Designing a minibinder against an anti-sigma factor antagonist

The target is an anti-sigma factor antagonist from Micromonospora, possibly a single domain of the protein.

Target sequence: MSVDRSVPLAPVIRVVGDLAYTTAAPLRAEIDRTMGTDPTTLVLDFGGLQFIDSTGLSVIVHAWREAQQRSVRLRLRAVPRFLETILDMTGVTGLLSREPASTEPDGQTPVTA

Starting binder: PDLEELEEILQELFREFRRLYRNGASPEALRKVSGKIRRLFRRYIRLKFPNDEEFDEIFDDDD

Predicted structure:
């Protein structure tokens, strides 16, 4: 997991490897810390994601709740197909579709496999 | 089932889904596992975020 703050109002949290029980807490803590800096946009980058379970998915739901409460635009970037499928089958895609479109229309759809 | 039991069941279902997905399983086989995941994940979220009616609106398609 890494954080890119080079654009202060649109920080990027990059998740690599597994997002599951043992790795979910650090991500949730980083989401909370980053939201405390009052960004306009929070980007979650999943280009290096290899696996997710229900605990990891609940962290994505948590991020959506925090963004809604703070009027922050939540964006997912580089979503692999297996994650896209999981988001669809669990109904989490419905939550995320309530977000405004990205600052670039269609440019932020998953571009990696 | 309580939260801990749901986590264990869901972890197994997520591993089964991953195995089927990687092996190119039929849409029918995937649909069976995904139906269980959807139902149990909905219960799991309601336990994890209690008294949050916003999730009921989104997760209500299979009441």
């Amino acid at each position: 997991m890494s954080v890119d703050r080079s654009v202060p109002l649109a920080p990027v949290i990059r998740v690599v490897g597994d997002l599951a029980y043992t790795t979910a807490a650090p991500l949730r803590a980083e989401i909370d810390r980053t939201m405390g800096t009052d960004p306009t946009t929070l980007v979650l980058d999943f280009g290096g994601l290899q696996f997710i379970d229900s605990t990891g998915l609940s962290v994505i739901v948590h991020a959506w709740r925090e963004a809604q409460q703070r009027s922050v635009r939540l964006r997912l970037r580089a979503v692999p197909r297996f994650l896209e499928t999981i988001l669809d089958m669990t109904g989490v895609t419905g939550l995320l579709s309530r977000e405004p479109a990205s600052t670039e229309p269609d440019g932020q759809t998953p571009v990696t496999a | 089932p309580d939260l801990e039991e749901l986590e264990e069941i869901l972890q197994e279902l997520f591993r089964e889904f991953r195995r089927l997905y990687r092996n190119g399983a039929s849409p029918e086989a995937l649909r069976k596992v995904s139906g269980k995941i959807r139902r149990l994940f909905r219960r799991y979220i309601r336990l994890k975020f209690p008294n949050d009616e916003e999730f009921d609106e989104i997760f209500d398609d299979d009441d």

Binding has not been measured, and every structure and outcome here is a computed prediction.

Round 1 makes the changes Arg22Gln and Phe59Ser. Carrying both, the binder is predicted to bind about as well as its parent, the starting design. Position 22, in helix 1, has no lasting contact with the target as either residue. In helix 3, Phe59 rests against target Gly91, and the small serine gives this up, while the binder's Ile58 loses target Arg98. These contacts appear to contribute little. The parent stays.

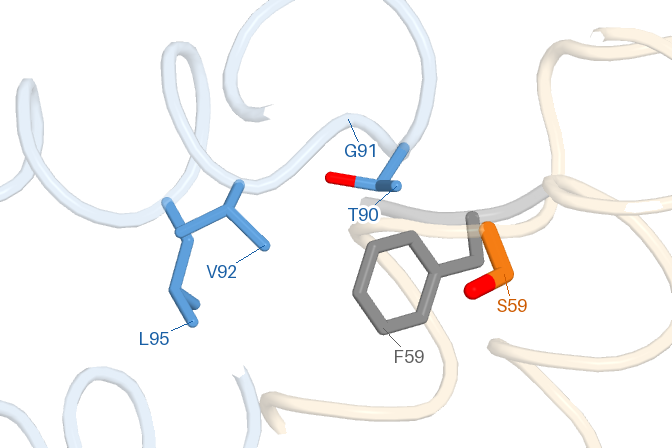
Phe59Ser near target Thr90, Gly91, Val92 and Leu95, with the old side chain in gray, the new one in orange and target residues in blue. Dashes in these pictures mark polar contacts in a single prediction; the text counts only contacts that most of the models share.

Round 2 tries Tyr44Leu, and the predicted consequence is preserved binding. The tyrosine, in helix 2, lies against target Ser54, which the shorter leucine only grazes. Small gains and losses occur elsewhere. An aromatic ring seems unnecessary beside this small polar residue, and the parent is kept.

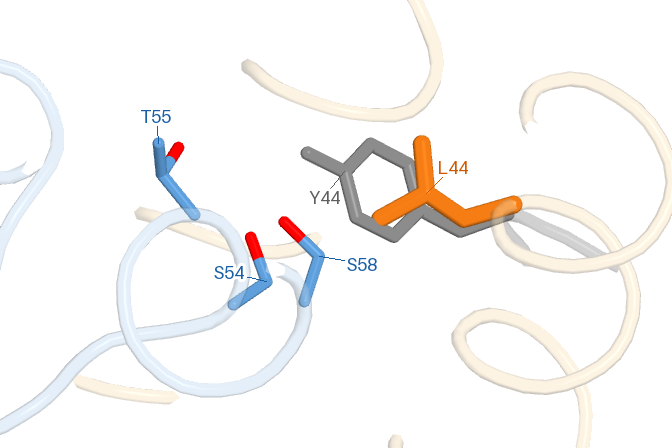
Tyr44Leu with target Ser54, Thr55 and Ser58.

Round 3 introduces Arg22Tyr and Ser34Phe, and the variant comes out equivalent to the parent in predicted binding. Tyr22 just brushes target Phe82. In helix 2, Phe34 keeps the serine's contact with target Met89 and adds Thr85. However, the binder's Phe17 loses Met89, its Tyr21 loses Thr85 and its Phe41 loses Val92, so the ring may mostly redistribute existing packing. Neither change is kept.

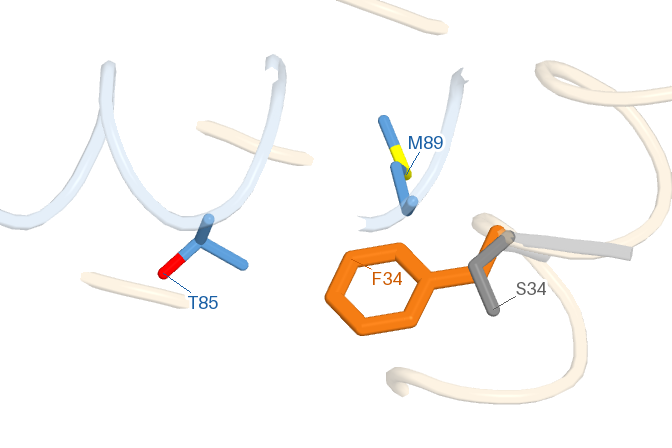
Ser34Phe with target Thr85 and Met89.

Round 4 combines Arg38Val, Ile45Lys and Glu57Gln. Once they are introduced, the design is predicted to be a far weaker binder, and it can no longer be placed reliably on the target. In the parent, Arg38 skims target Met89, Ile45 sits against Ser58 and Val61, and Glu57 forms a salt bridge with Arg98. Putting a charge against hydrophobic Val61 is a plausible cause, but the three effects cannot be separated. The parent stays.

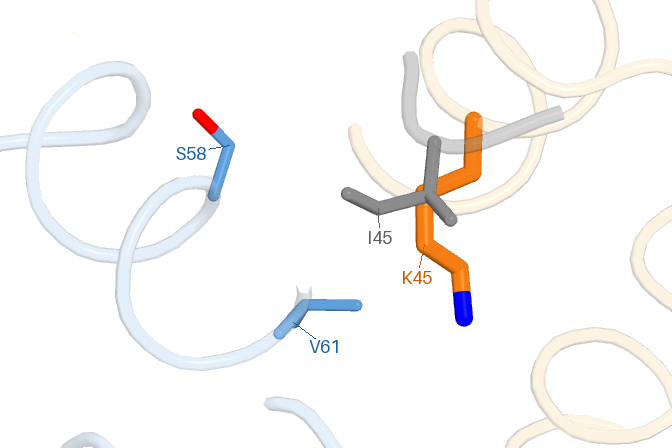
Ile45Lys, laid onto the parent's pose, with target Ser58 and Val61.

Round 5 makes Glu7Gln and Ile58Val. Following these changes, predicted binding is essentially unaltered. Gln7, in helix 1, turns a faint contact with target Thr55 into a hydrogen bond. Val58, one carbon smaller than isoleucine, still reaches target Gly94, Leu95 and Arg98. The new hydrogen bond brings no evident gain, perhaps because water is an equally good partner, and neither change goes forward.

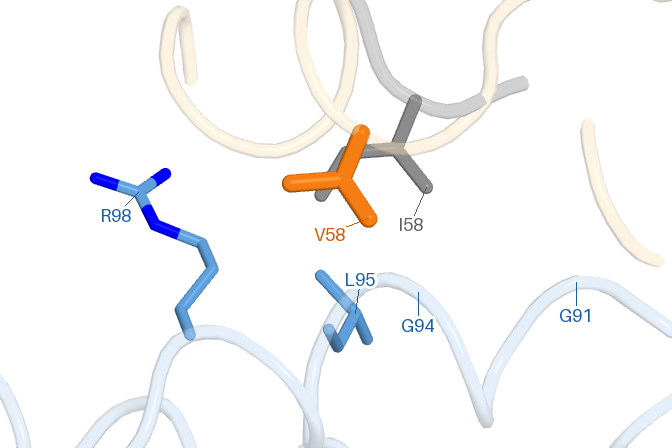
Ile58Val with target Gly91, Gly94, Leu95 and Arg98.

Round 6 brings Phe14Tyr, Phe17Trp and Phe59Trp, which together place the binder below its parent in predicted binding. Phe14, in helix 1, lies against target Asp53, Ser54, Leu57 and Ile86. Tyrosine keeps only Ile86 of these and meets Phe51 and Met89 instead. Trp17 retains target Thr85 and Met89, and Trp59 adds hydrogen bonds to the backbone of Thr90 and Gly91, but the binder's Tyr21 loses Phe82 and Thr85. The added hydroxyl at 14 may fit poorly in a largely hydrophobic site, though no change is isolated. All three are dropped.

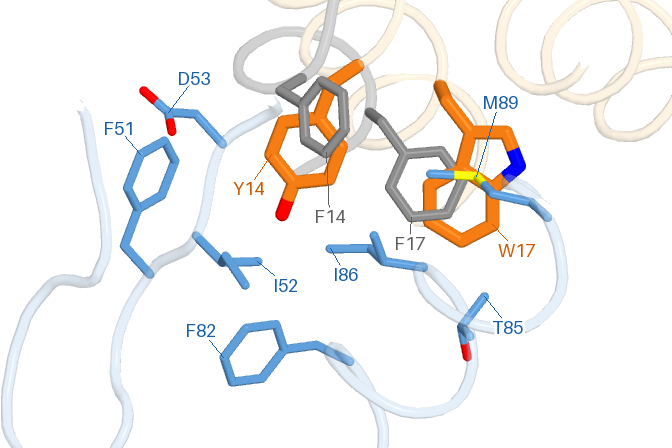
Phe14Tyr and Phe17Trp with target Phe51, Asp53, Phe82, Thr85, Ile86 and Met89.

Round 7 pairs Phe41Glu with Ile58Val. With these, the binder is predicted to be severely impaired, and no dependable bound arrangement emerges. Since Val58 is tolerated in round 5, suspicion falls on the glutamate. Phe41, in helix 2, covers target Ser54, Leu57, Thr90 and Val92. A carboxylate there would have to shed water with no positive partner among those residues. The parent stays.

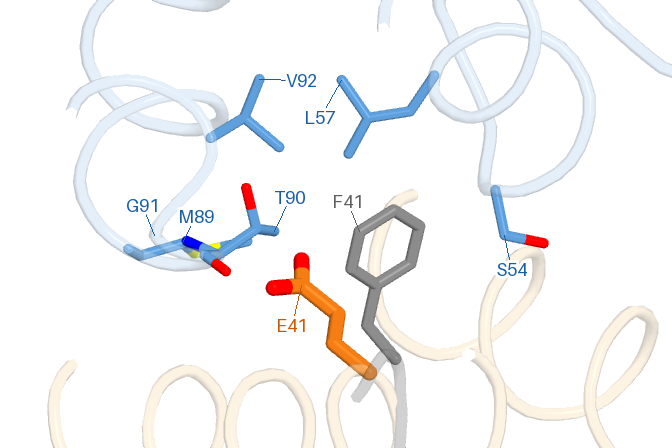
Phe41Glu, laid onto the parent's pose, with target Ser54, Leu57, Thr90 and Val92.

Round 8 tries Tyr44Lys and Phe55Arg, with the computed consequence that binding holds about steady. Lys44 replaces the ring's packing with hydrogen bonds to target Ser54 and Ser58, polar partners that suit an amino group. In helix 3, Phe55 touches target Val61, Trp64, Arg65 and Leu95, whereas arginine makes no persistent contact. Either that ring matters less than its contacts suggest, or the lysine compensates. Neither change is adopted.

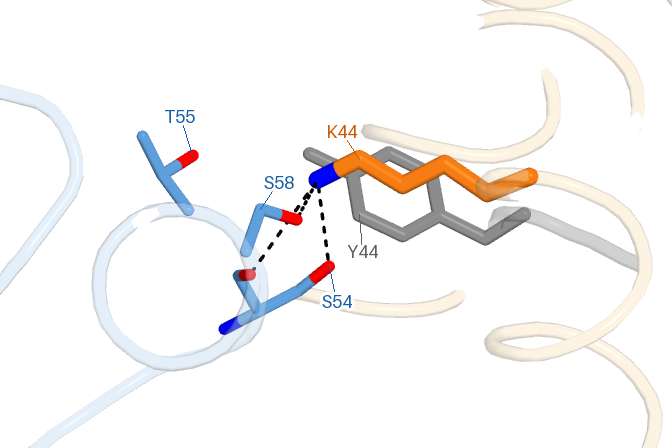
Tyr44Lys with target Ser54, Thr55 and Ser58.

Round 9 makes the single change Arg18His, and predicted binding is better than the parent's. Arg18, in helix 1, leans on target Phe51. Histidine keeps that contact, adds Phe82 and forms a hydrogen bond to the backbone of Ile52. Its compact ring probably suits the site because it can lie against aromatic neighbours while satisfying a polar backbone group. This design becomes the parent.

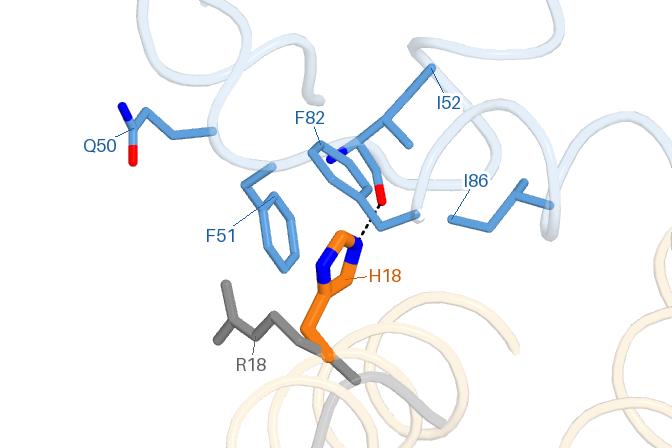
Arg18His with target Phe51, Ile52 and Phe82.

Round 10 introduces Asp2Thr and Ile58Tyr. Once they are in place, the binder is predicted to be neither tighter nor weaker. Position 2, in a loop at the start of the chain, does not engage the target either way. Tyr58 trades target Trp64 and Arg98 for Gly91 and Gly94, keeps Leu95, and hydrogen-bonds to the Gly91 backbone. The binder's Phe59 loses Gly91, so gains and losses may cancel. The parent is unchanged.

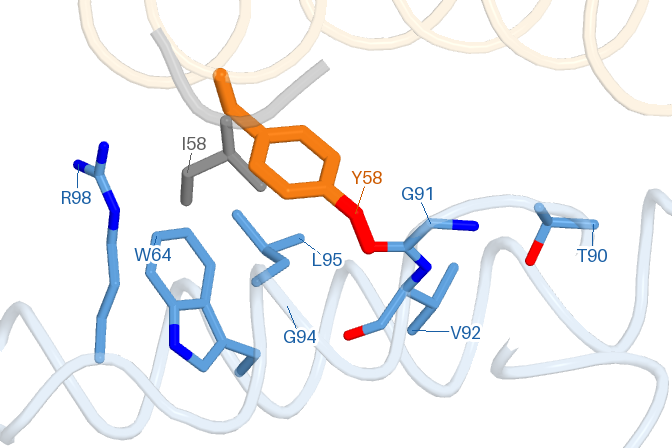
Ile58Tyr with target Trp64, Gly91, Gly94, Leu95 and Arg98.

Round 11 tests Gln11Arg, following which binding is expected to stay about the same. The glutamine, in helix 1, grazes target Tyr21 and Asp53, and the arginine grazes only target Tyr21. No salt bridge forms despite the nearby aspartate, and the change is not kept.

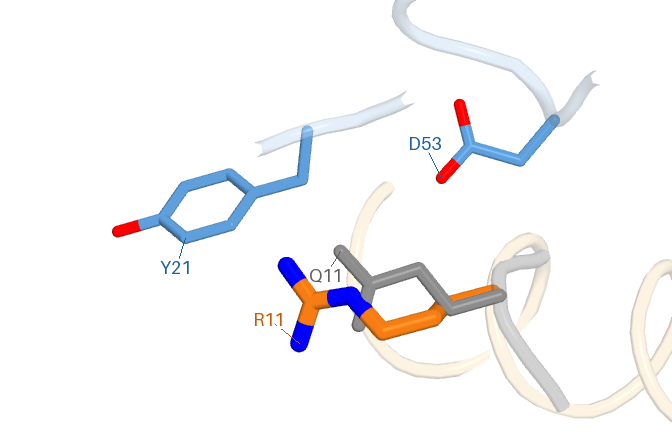
Gln11Arg with target Tyr21 and Asp53.

Round 12 repeats Gln11Arg alongside Leu30Ile, and the prediction puts the pair level with the parent. This time Arg11 brushes target Asp53 instead, which suggests a mobile side chain without a settled partner. Position 30, in helix 2, holds no contact with the target as leucine or isoleucine. The parent stays.

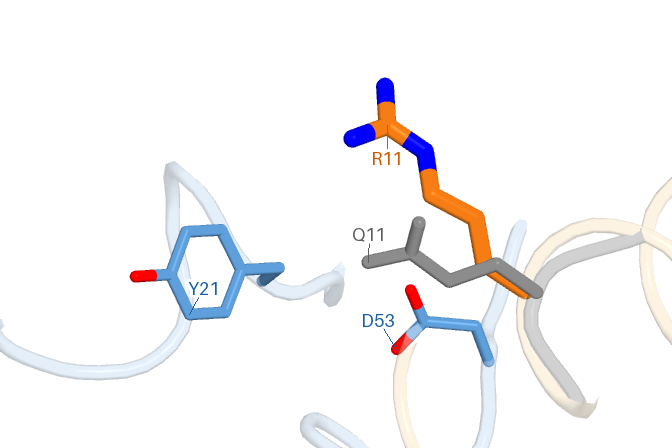
Gln11Arg, in the variant that also carries Leu30Ile, with target Tyr21 and Asp53.

Round 13 makes Phe55Ile and Asp61Gln. Carrying these, the binder is predicted to improve on its parent. Ile55 only skims target Val61, Arg65 and Leu95, where the ring made fuller contact, and position 61, in the binder's tail, engages nothing before or after. Elsewhere, the binder's Phe14 gains target Leu57 and its Glu57 gains a salt bridge to Arg98, while a few other contacts lapse. The contacts do not clearly explain the gain. Both changes enter the parent.

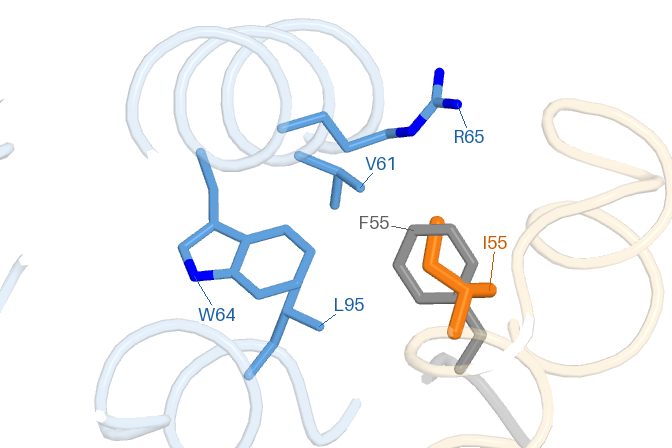
Phe55Ile with target Val61, Trp64, Arg65 and Leu95.

Round 14 combines Gln11Arg, Ser34Ala and Ile58Tyr, and the predicted consequence is stronger binding. Arg11 now rests on target Tyr21. Ala34 sits against target Met89, which the serine only grazes in the parent, and a methyl group is a natural partner for methionine. Tyr58 keeps target Leu95 and Arg98, adds Gly91 and Gly94, and hydrogen-bonds to the backbone of Gly91 and Leu95. Glycines leave room for a ring to approach the main chain. The binder's Glu57 loses its salt bridge.

Arg11 and Tyr58 bring no gain on an earlier parent, so the benefit could come from Ala34, from the combination or from the new background. All three are carried forward.

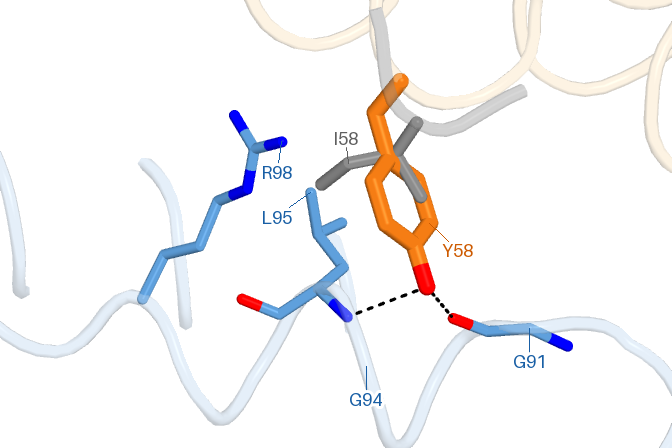
Ile58Tyr with target Gly91, Gly94, Leu95 and Arg98.

Round 15 makes Glu7Thr, Phe14Met and His18Phe, and predicted binding is far worse than the parent's. Position 7 remains marginal. Met14 keeps target Asp53 and Ser54 but loses the hydrophobic Leu57 and Ile86. Phe18 touches target Phe82 and Ile86, but gives up Phe51 and has no polar atom in its ring to bond with the Ile52 backbone. Either loss, or both, could account for the drop. The parent stays.

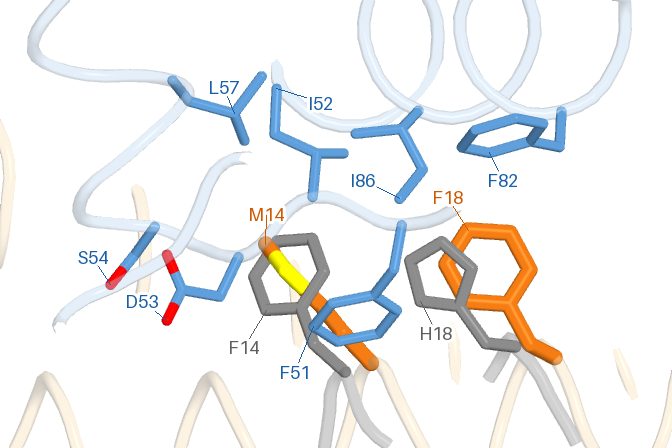
Phe14Met and His18Phe with target Phe51, Ile52, Leu57, Phe82 and Ile86.

Round 16 introduces Arg11Tyr and Phe41Met, and with them the design becomes a weaker binder in the prediction. Tyr11 leaves target Tyr21 for Phe51 and Asp53. Met41 keeps target Ser54, Leu57 and Thr90 but misses Val92, and the binder's Ile45 loses Val61. A flexible chain may fill this site less well than a flat ring, although Tyr11 could share responsibility. Neither is kept.

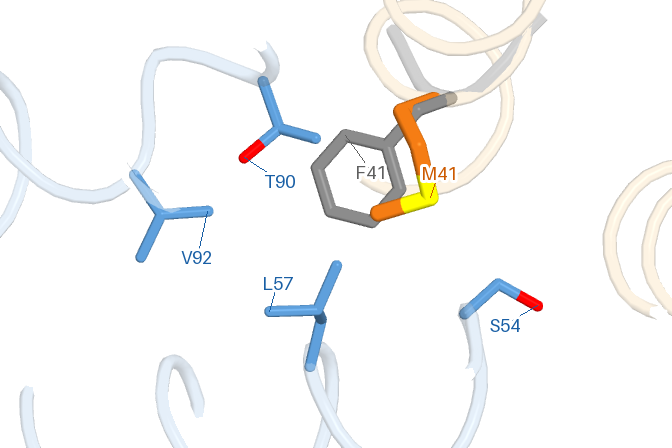
Phe41Met with target Ser54, Leu57, Thr90 and Val92.

Round 17 tries Phe17Trp and Leu40Tyr, after which predicted binding is enhanced. In this parent Phe17 touches target Ile86 and Met89, and the larger indole extends across Phe82 and Thr85 too. Position 40, in helix 2, makes no regular contact either way. The broader hydrophobic cover is the likelier explanation, though it is not isolated. Trp17 also appears in the weaker variant of round 6, so its value may depend on its neighbours, here including Phe14 and His18. Both changes join the parent.

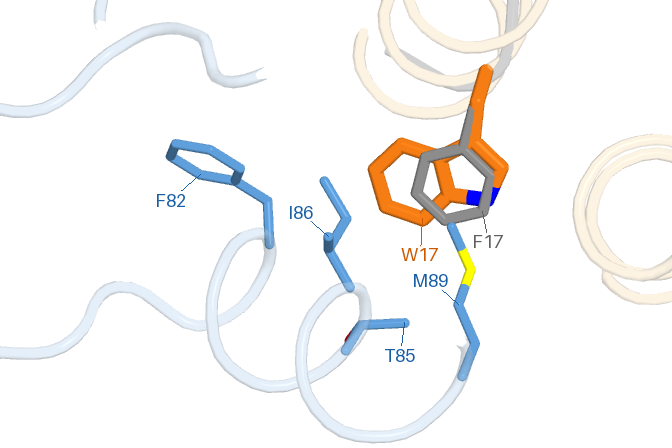
Phe17Trp with target Phe82, Thr85, Ile86 and Met89.

Round 18 makes Ala34Phe and Phe41Leu, which put the binder below its parent in computed binding. Phe34 reaches target Met89 and Thr90, but the binder's Trp17 and Ile37 both lose Met89, suggesting that the ring takes over contacts more than it adds them, as in round 3. Leu41, like methionine, falls short of target Val92. That contact also lapses harmlessly in round 3, so the overall fit of the ring at 41 may matter more than any one partner. The parent stays.

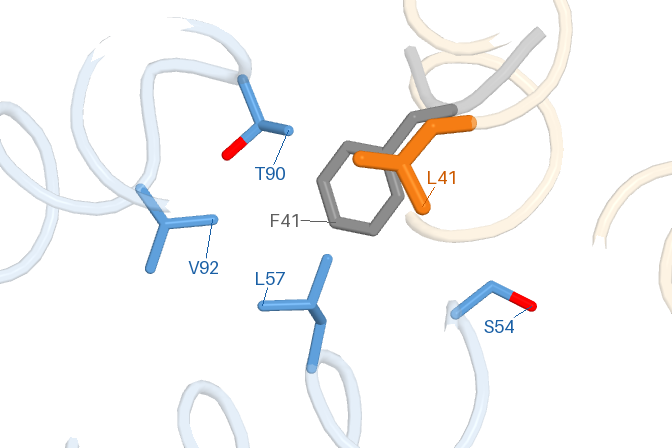
Phe41Leu with target Ser54, Leu57, Thr90 and Val92.

The best design overall is the one from round 17, carrying Gln11Arg, Phe17Trp, Arg18His, Ser34Ala, Leu40Tyr, Phe55Ile, Ile58Tyr and Asp61Gln. It is predicted to bind far better than the starting design, and its interface is modelled with confidence.

Final binder: PDLEELEEILRELFREWHRLYRNGASPEALRKVAGKIRRYFRRYIRLKFPNDEEIDEYFDQDD

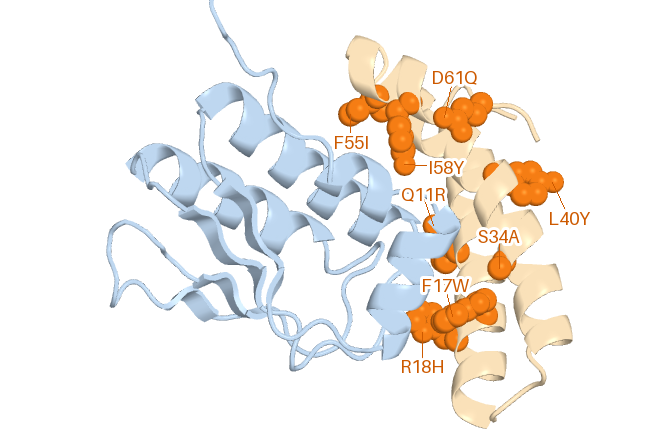
The whole final complex, with the target in pale blue, the binder in pale orange and side chains that differ from the start as orange spheres.

The predictions favor an aromatic core in the binder: Phe14 against target Leu57 and Ile86, Phe41 over Leu57, Thr90 and Val92, and Trp17 across Phe82, Thr85, Ile86 and Met89. Every variant replacing Phe14 or Phe41 fares worse, though each includes other changes. The clearest single preference is histidine at 18, whose ring meets target Phe51 and Phe82 and hydrogen-bonds to the Ile52 backbone.

Around this core, the favored design has a small alanine at 34 beside target Met89, isoleucines at 45 and 55 against Val61, and a tyrosine at 58 reaching the backbone of Gly91 and Leu95. Its Asp52 and Glu54 pair with target Arg65, although neither is varied. Binder positions 22, 44 and 59 appear tolerant. The predictions argue against charge at 41 and possibly 45, against giving up the phenylalanines at 14 and 41 or the polar ring at 18, and against expecting extra bulk at 34 to help.